A tryptophan stands out as the only aromatic residue in a site otherwise rich in leucine. The site belongs to an LXG domain-containing protein from Planococcus halotolerans, and the sequence here may be just one domain of it. The binder is a 65-residue minibinder with two helices and a short strand.

Target: MTGLEELNKKLSDLQSNANSISGQNSVPLNELFTRKFMESNTKGFTDISSFFDASPFVLEKQEDLNSIPADELDIYVSKNTLFNSWKEMLSKAGSEWTVKQLGL

Starting binder: DEIRGKIKEARKIILSIIILIIALLIFILEILERNAENEEDRRLLREIKDKAERLFVQFPEILNQ

A model of the two together, with the target as the first chain:
Amino acid sequence: MTGLEELNKKLSDLQSNANSISGQNSVPLNELFTRKFMESNTKGFTDISSFFDASPFVLEKQEDLNSIPADELDIYVSKNTLFNSWKEMLSKAGSEWTVKQLGL
Amino acid sequence: DEIRGKIKEARKIILSIIILIIALLIFILEILERNAENEEDRRLLREIKDKAERLFVQFPEILNQ
């Protein structure tokens, strides 16, 4: 009985959490790339700001990422993280963020 | 932009996987409901199954957001 009651509660929580992220299309970089994510997946960084500060790229705001040549960003990411590209790093962070928001 | 697009893509992938898991859960809950030892358990299993079925319908709508 306790296991079924727990499952019932988890489905209720999942429904609520899914509703809360419905239509959410923008996530701040520091929410996406948590301290835990950075510590687990990069070579010596604890936050996304320091990760880019150590890079050759000049970034004053999040939108400036869109102007970095993809091949240069991929080289920096592959050298300093467990990922082969920026898109792979983004995909992993986005997946972990979504799982977290759903309470899983 | 590219970051927003990639996060939206990752969200869709995770939600699609969860939809498949919910479908499997519904199948298992049908079996458990049929084989329940008492009416209290059967009622609870039916309640859980109905909730899973509502989630199964709801999640594709979230993907379109």

All structures here are computed, so every effect on binding is a prediction rather than a measurement. Each trial makes one change to the parent, the best binder so far, which is replaced only when a variant beats it.

## Trial 1: Q58L

Should Q58L go into the affinity-maturation round?

Prediction: Yes; it seems to boost binding. Q58, in the binder's second helix, only grazes target Q15, while leucine lightly touches A18 and N19 too. Elsewhere, binder Q65 gains hydrogen bonds to target S22 and G23, and binder R11 loses one to N25. A nonpolar side chain may sit better beside A18, though contacts this light explain little. Q58L joins the parent.

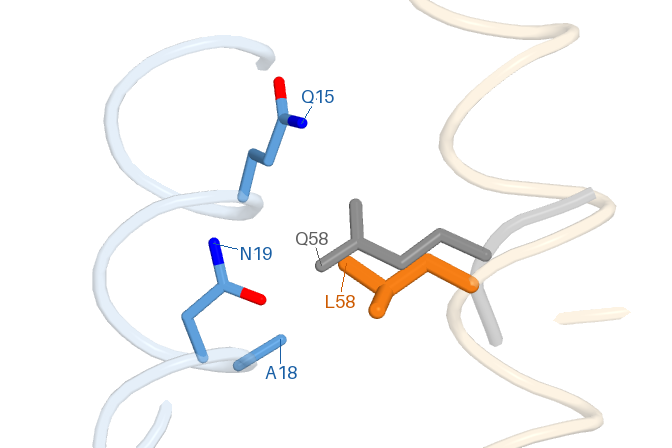
Q58L near target Q15, A18 and N19, with the old side chain gray, the new one orange and target residues blue. Only one of the repeated predictions is pictured each time, with dashes for its possible hydrogen bonds; only those that persist from model to model count as bonds in the text.

## Trial 2: I7N

Is binding gained or reduced with I7N?

Prediction: Sharply reduced. I7, early in the binder's first helix, rests against target L32. The asparagine variant cannot be placed reliably on the target, so its contacts are unknown. A polar amide is probably a poor substitute for a branched side chain in this greasy spot.

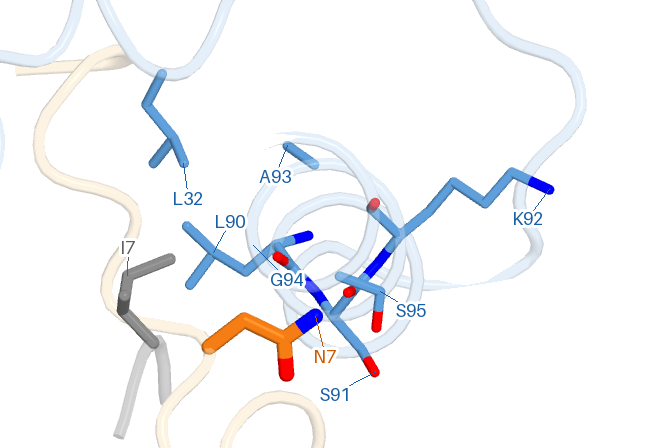
I7N laid onto the parent's pose, with target L32 and L90 through S95.

## Trial 3: R11M

Assuming the R11M variant were built, would it beat the parent at binding the target?

Prediction: Most likely, yes, and by a wide margin. R11, in the binder's first helix, hydrogen-bonds to the backbone of target Q24. Methionine gives up that bond and lies against T98, while binder Q65 loses its bond to G23. Methionine keeps a long, flexible reach, and may win by sparing a charge the cost of partial burial. R11M is carried forward.

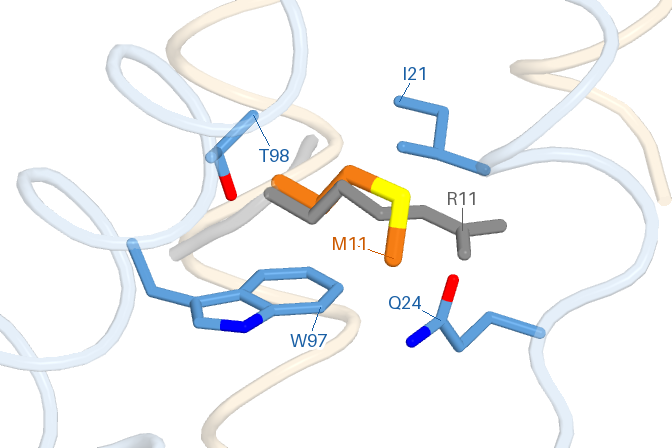
R11M with target I21, Q24, W97 and T98.

## Trial 4: L45V

Should L45V go into the affinity-maturation round?

Prediction: Optional; binding seems unaffected. L45, in the binder's second helix, leans on target L4, which the shorter valine just reaches. Binder L25 also picks up target L7. Light contact with L4 appears to be enough, and the parent stands.

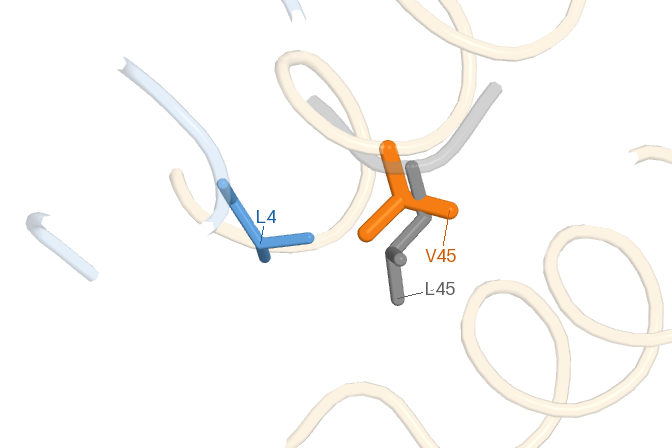
L45V beside target L4.

## Trial 5: L45A

Is binding gained or reduced with L45A?

Prediction: Reduced. Where leucine meets target L4, alanine makes no lasting contact. Binder L55 also loses target L14, although binder I3 gains Q62 and L25 gains L7. Read alongside valine, this suggests that position 45 needs enough side chain to reach L4.

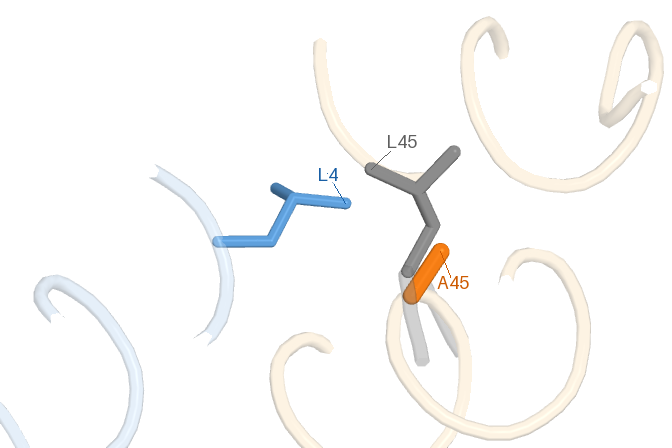
L45A beside target L4.

## Trial 6: R4A

If built, would the R4A variant outdo the parent?

Prediction: Probably not; they'd be even. R4, on the binder's strand, hydrogen-bonds to the backbone of target N25, which alanine merely brushes. That bond seems to add little, perhaps because water could serve as well.

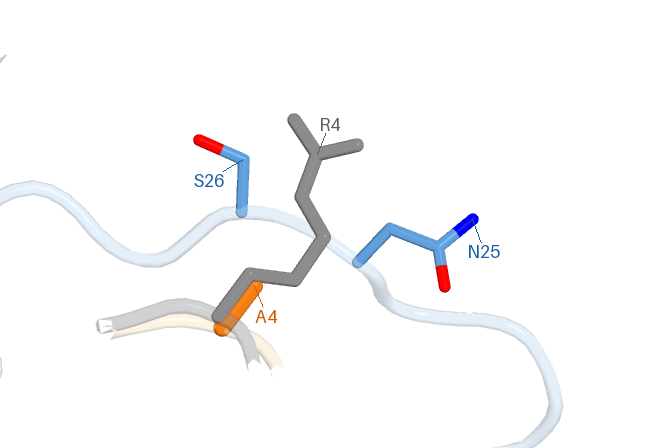
R4A with target N25 and S26.

## Trial 7: I3M

Does I3M belong in the affinity-maturation round?

Prediction: It is optional; binding looks the same. I3, in the binder's opening loop, touches target L90, and methionine reaches L29 and Q62 as well. Either nonpolar side chain seems to serve, and the wider contact earns no place in the parent.

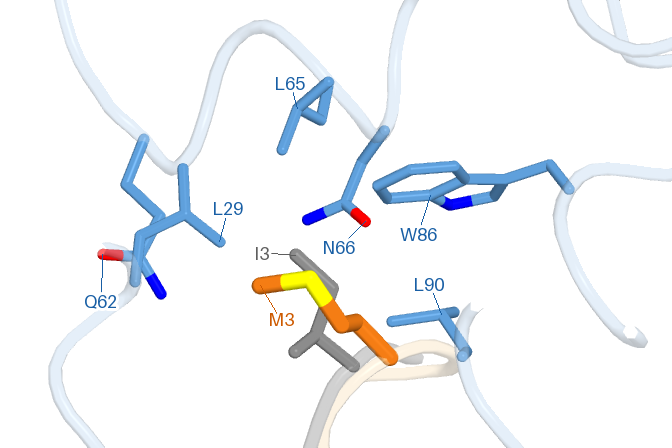
I3M with target L29, Q62, L65, N66, W86 and L90.

## Trial 8: L25Y

Does L25Y strengthen or weaken binding?

Prediction: It weakens it greatly. L25, in the binder's first helix, nestles against target L11. With tyrosine, no trustworthy arrangement of the complex emerges, so any explanation is tentative. A bulky ring with a polar tip may not fit where leucine meets leucine.

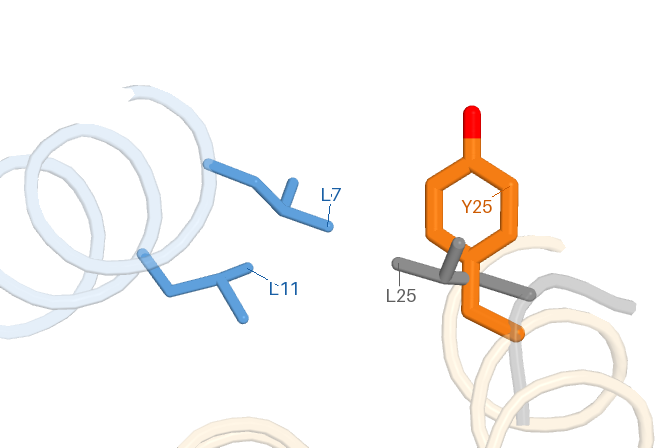
L25Y with target L7 and L11.

## Trial 9: L55F

Assuming the L55F variant were built, would it bind better than the parent?

Prediction: Probably not; it would fall far short. L55, in the binder's second helix, contacts target L11, L14 and Q15, and phenylalanine lets go of L11. Binder K51 loses its packing against N8, F59 loses L14, and Q65 loses its bond to S22. New contacts from binder I3 to Q62 and D41 to M1 do not compensate. The rigid ring likely disturbs the fit along this helix.

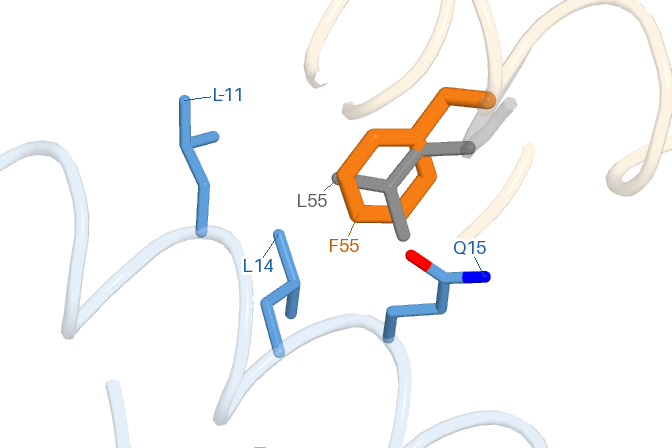
L55F with target L11, L14 and Q15.

## Trial 10: A10G

Should A10G go into the affinity-maturation round?

Prediction: Yes; it seems to boost binding greatly. A10, in the binder's first helix, presses on target G94, whereas glycine makes a backbone hydrogen bond to S95. The binder's opening residues also rearrange: E2 meets target P28, and I3 gains L59 and a backbone-to-backbone bond with L29. In exchange, I3 leaves L90, K6 leaves K87, and R4 loses its bond to N25.

Glycine usually destabilizes a helix, but removing the methyl group here may let the two chains settle closer. A10G enters the parent.

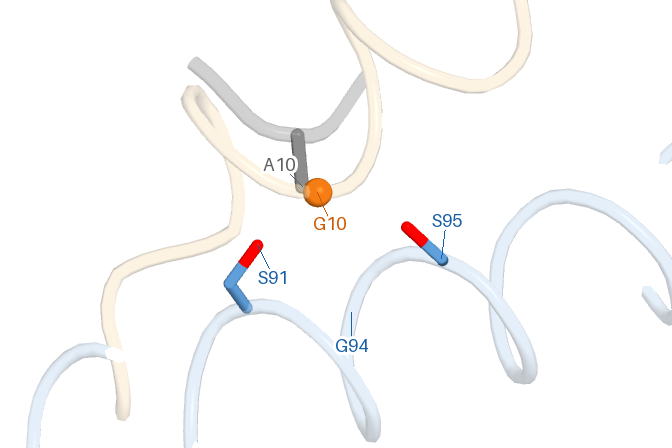
A10G with target S91, G94 and S95.

## Trial 11: E47S

Is binding gained or reduced with E47S?

Prediction: Neither; it's essentially unchanged. E47, in the binder's second helix, hydrogen-bonds to target N8, which serine only skims. Binder K51 also loses its bond to the N8 backbone. These bonds appear to contribute little overall.

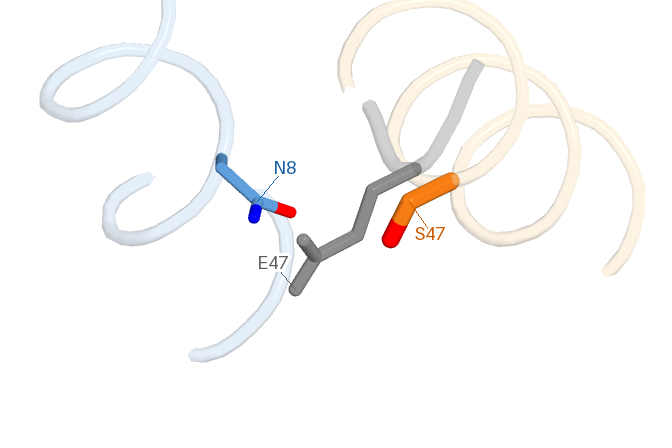
E47S beside target N8.

## Trial 12: R4L

If built, would the R4L variant beat the parent?

Prediction: Probably not; they'd be about level. Binder R4 now hydrogen-bonds to target S26 and lies along S26, V27 and P28. Leucine loses the bonds to S26 but keeps the packing and a backbone bond to Q62, while binder I3 slips off Q62. As with alanine earlier, arginine's charged tip looks dispensable.

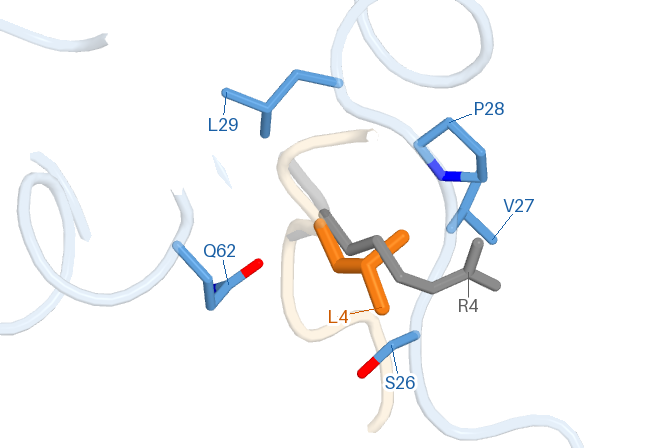
R4L with target S26, V27, P28, L29 and Q62.

## Trial 13: K8W

Is K8W worth taking into affinity maturation?

Prediction: It is optional; binding seems unaffected. At this position in the binder's first helix, lysine and tryptophan alike only graze target N25. Binder E9 gains target K87 and L58 gains Q15, while M11 loses a contact it has with I21 in the parent. The large ring apparently finds little to hold.

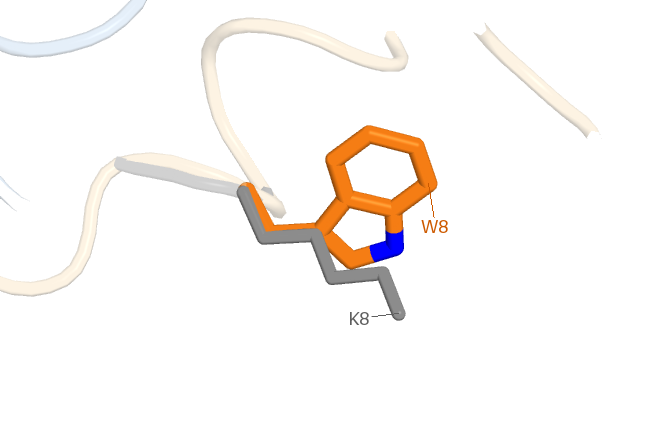
K8W, with no target residue close enough to be drawn.

## Trial 14: L45E

Does binding rise or fall with L45E?

Prediction: Neither; it holds about steady. Glutamate touches target L4 as leucine does, while binder E9 gains K87 and M11 loses I21. Its methylene groups may supply the contact that alanine could not, with the charge left facing water.

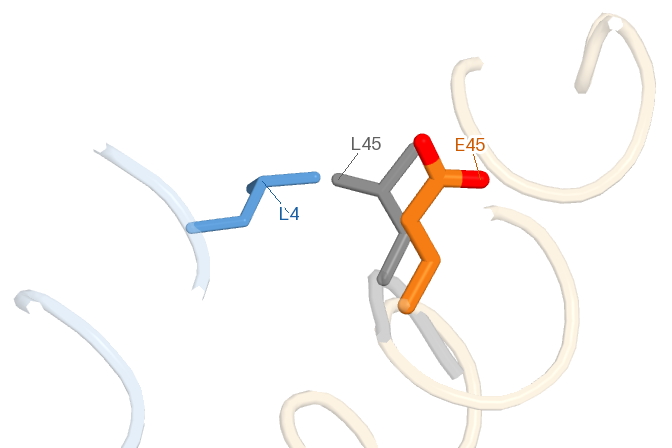
L45E beside target L4.

## Trial 15: I7T

Assuming the I7T variant were built, would it beat the parent?

Prediction: Probably not; they'd be even. Binder I7 now contacts target Q24, N25, V27, L32, G94 and W97, and its backbone bonds to that of N25. Threonine keeps that bond and the packing against V27 and W97, trading the rest for hydrogen bonds to the Q24 and N25 backbone. Its isoleucine-like branching may explain why it is tolerated when asparagine was not, though asparagine was tried in an earlier parent.

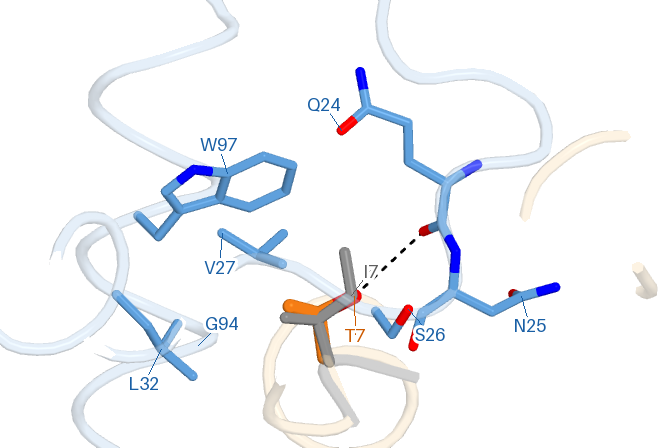
I7T with target Q24 through V27, L32, G94 and W97.

## Trial 16: E47A

Should E47A go into the affinity-maturation round?

Prediction: Optional; binding appears unchanged. Alanine gives up glutamate's bond to target N8 and makes no steady contact. Binder K51 loses its bond to the N8 backbone and M11 loses I21, while E9 gains K87. Like serine, alanine suggests that position 47 carries little load.

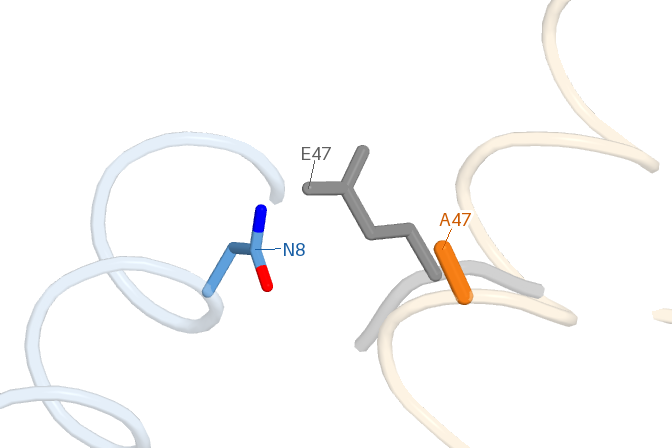
E47A beside target N8.

## Trial 17: L44R

Is binding gained or reduced with L44R?

Prediction: Neither; it stays much the same. L44, in the binder's second helix, rests on target L4 and N8, while arginine turns to M1. Binder E47 loses its bond to N8, K51 its bond to the N8 backbone, and M11 its contact with I21, but L25 gains L7. This edge of the interface may be open enough to accept a charge.

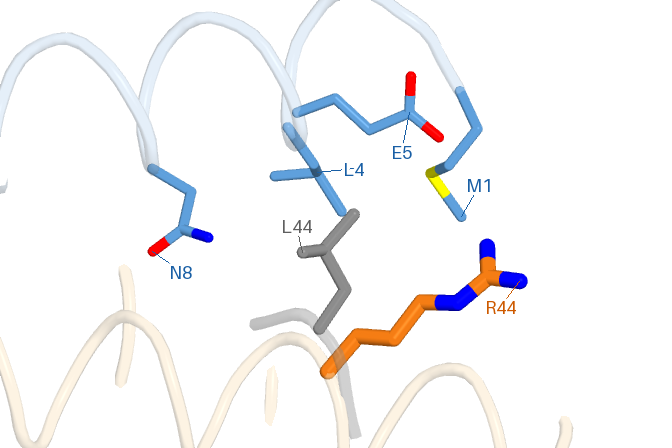
L44R with target M1, L4, E5 and N8.

## Trial 18: L55I

If built, would the L55I variant bind better than the parent?

Prediction: Probably not; expect a tie. Isoleucine keeps leucine's contacts with target L11, L14 and Q15. Binder K51 shifts its packing from N8 to S12, I7 loses G94, and M11 loses I21. Set against phenylalanine, this suggests that the spot suits an aliphatic side chain of leucine's size.

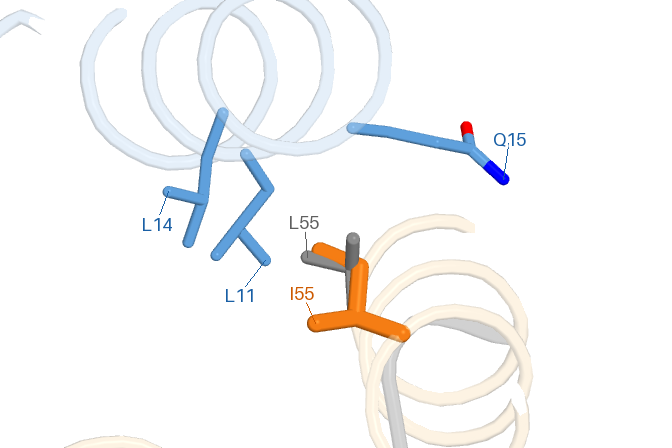
L55I with target L11, L14 and Q15.

## Trial 19: L44I

Does L44I belong in the affinity-maturation round?

Prediction: It is optional; binding seems unaffected. Isoleucine keeps leucine's contact with target L4 but loses N8. Together with arginine, it points to a forgiving position, and the parent stays as it is.

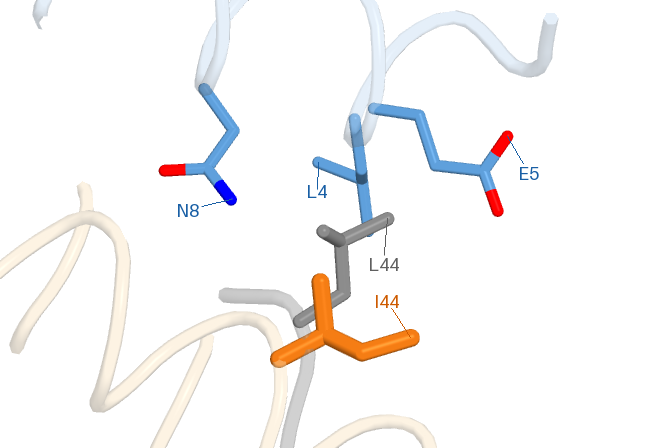
L44I with target L4, E5 and N8.

## The resulting design

The best design carries Q58L, R11M and A10G. Its interface is modeled with confidence, and it is predicted to bind far better than the starting binder.

Final binder: DEIRGKIKEGMKIILSIIILIIALLIFILEILERNAENEEDRRLLREIKDKAERLFVLFPEILNQ

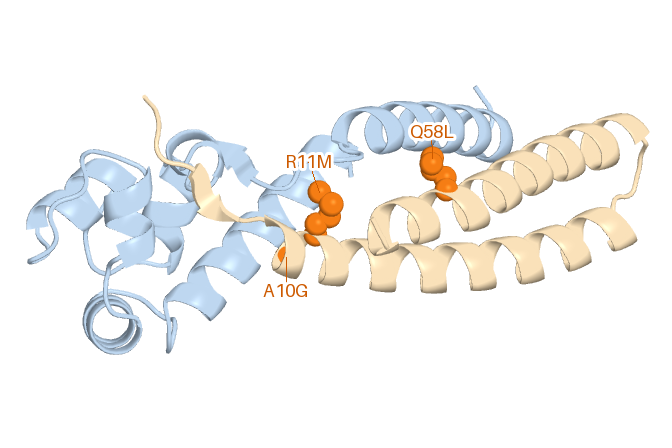
The whole final complex, with the target pale blue, the binder pale orange and side chains that differ from the start as orange spheres.

What does this target want from a binder?

The predictions favor a close, largely nonpolar fit. The largest gains come in the binder's first helix, from glycine at 10, facing target G94 and S95, and methionine in place of arginine at 11, near I21 and T98. Leucine at 58 also helps. Backbone bonds from binder I3, G5 and I7 run along target L29, V27 and N25, and position 7 does best with a branched side chain, isoleucine or threonine, against V27 and W97.

Along the target's first helix, the predictions favor leucine at binder position 25, leucine or isoleucine at 55, and a side chain at 45 long enough to reach L4. Binder I14, I18, I48, K51, F59 and I62 also line the modeled interface, but are untested. Positions 3, 4, 8, 44 and 47 accept the changes tried without benefit. The changes predicted to hurt, and so to avoid, are asparagine at 7, alanine at 45, tyrosine at 25 and phenylalanine at 55.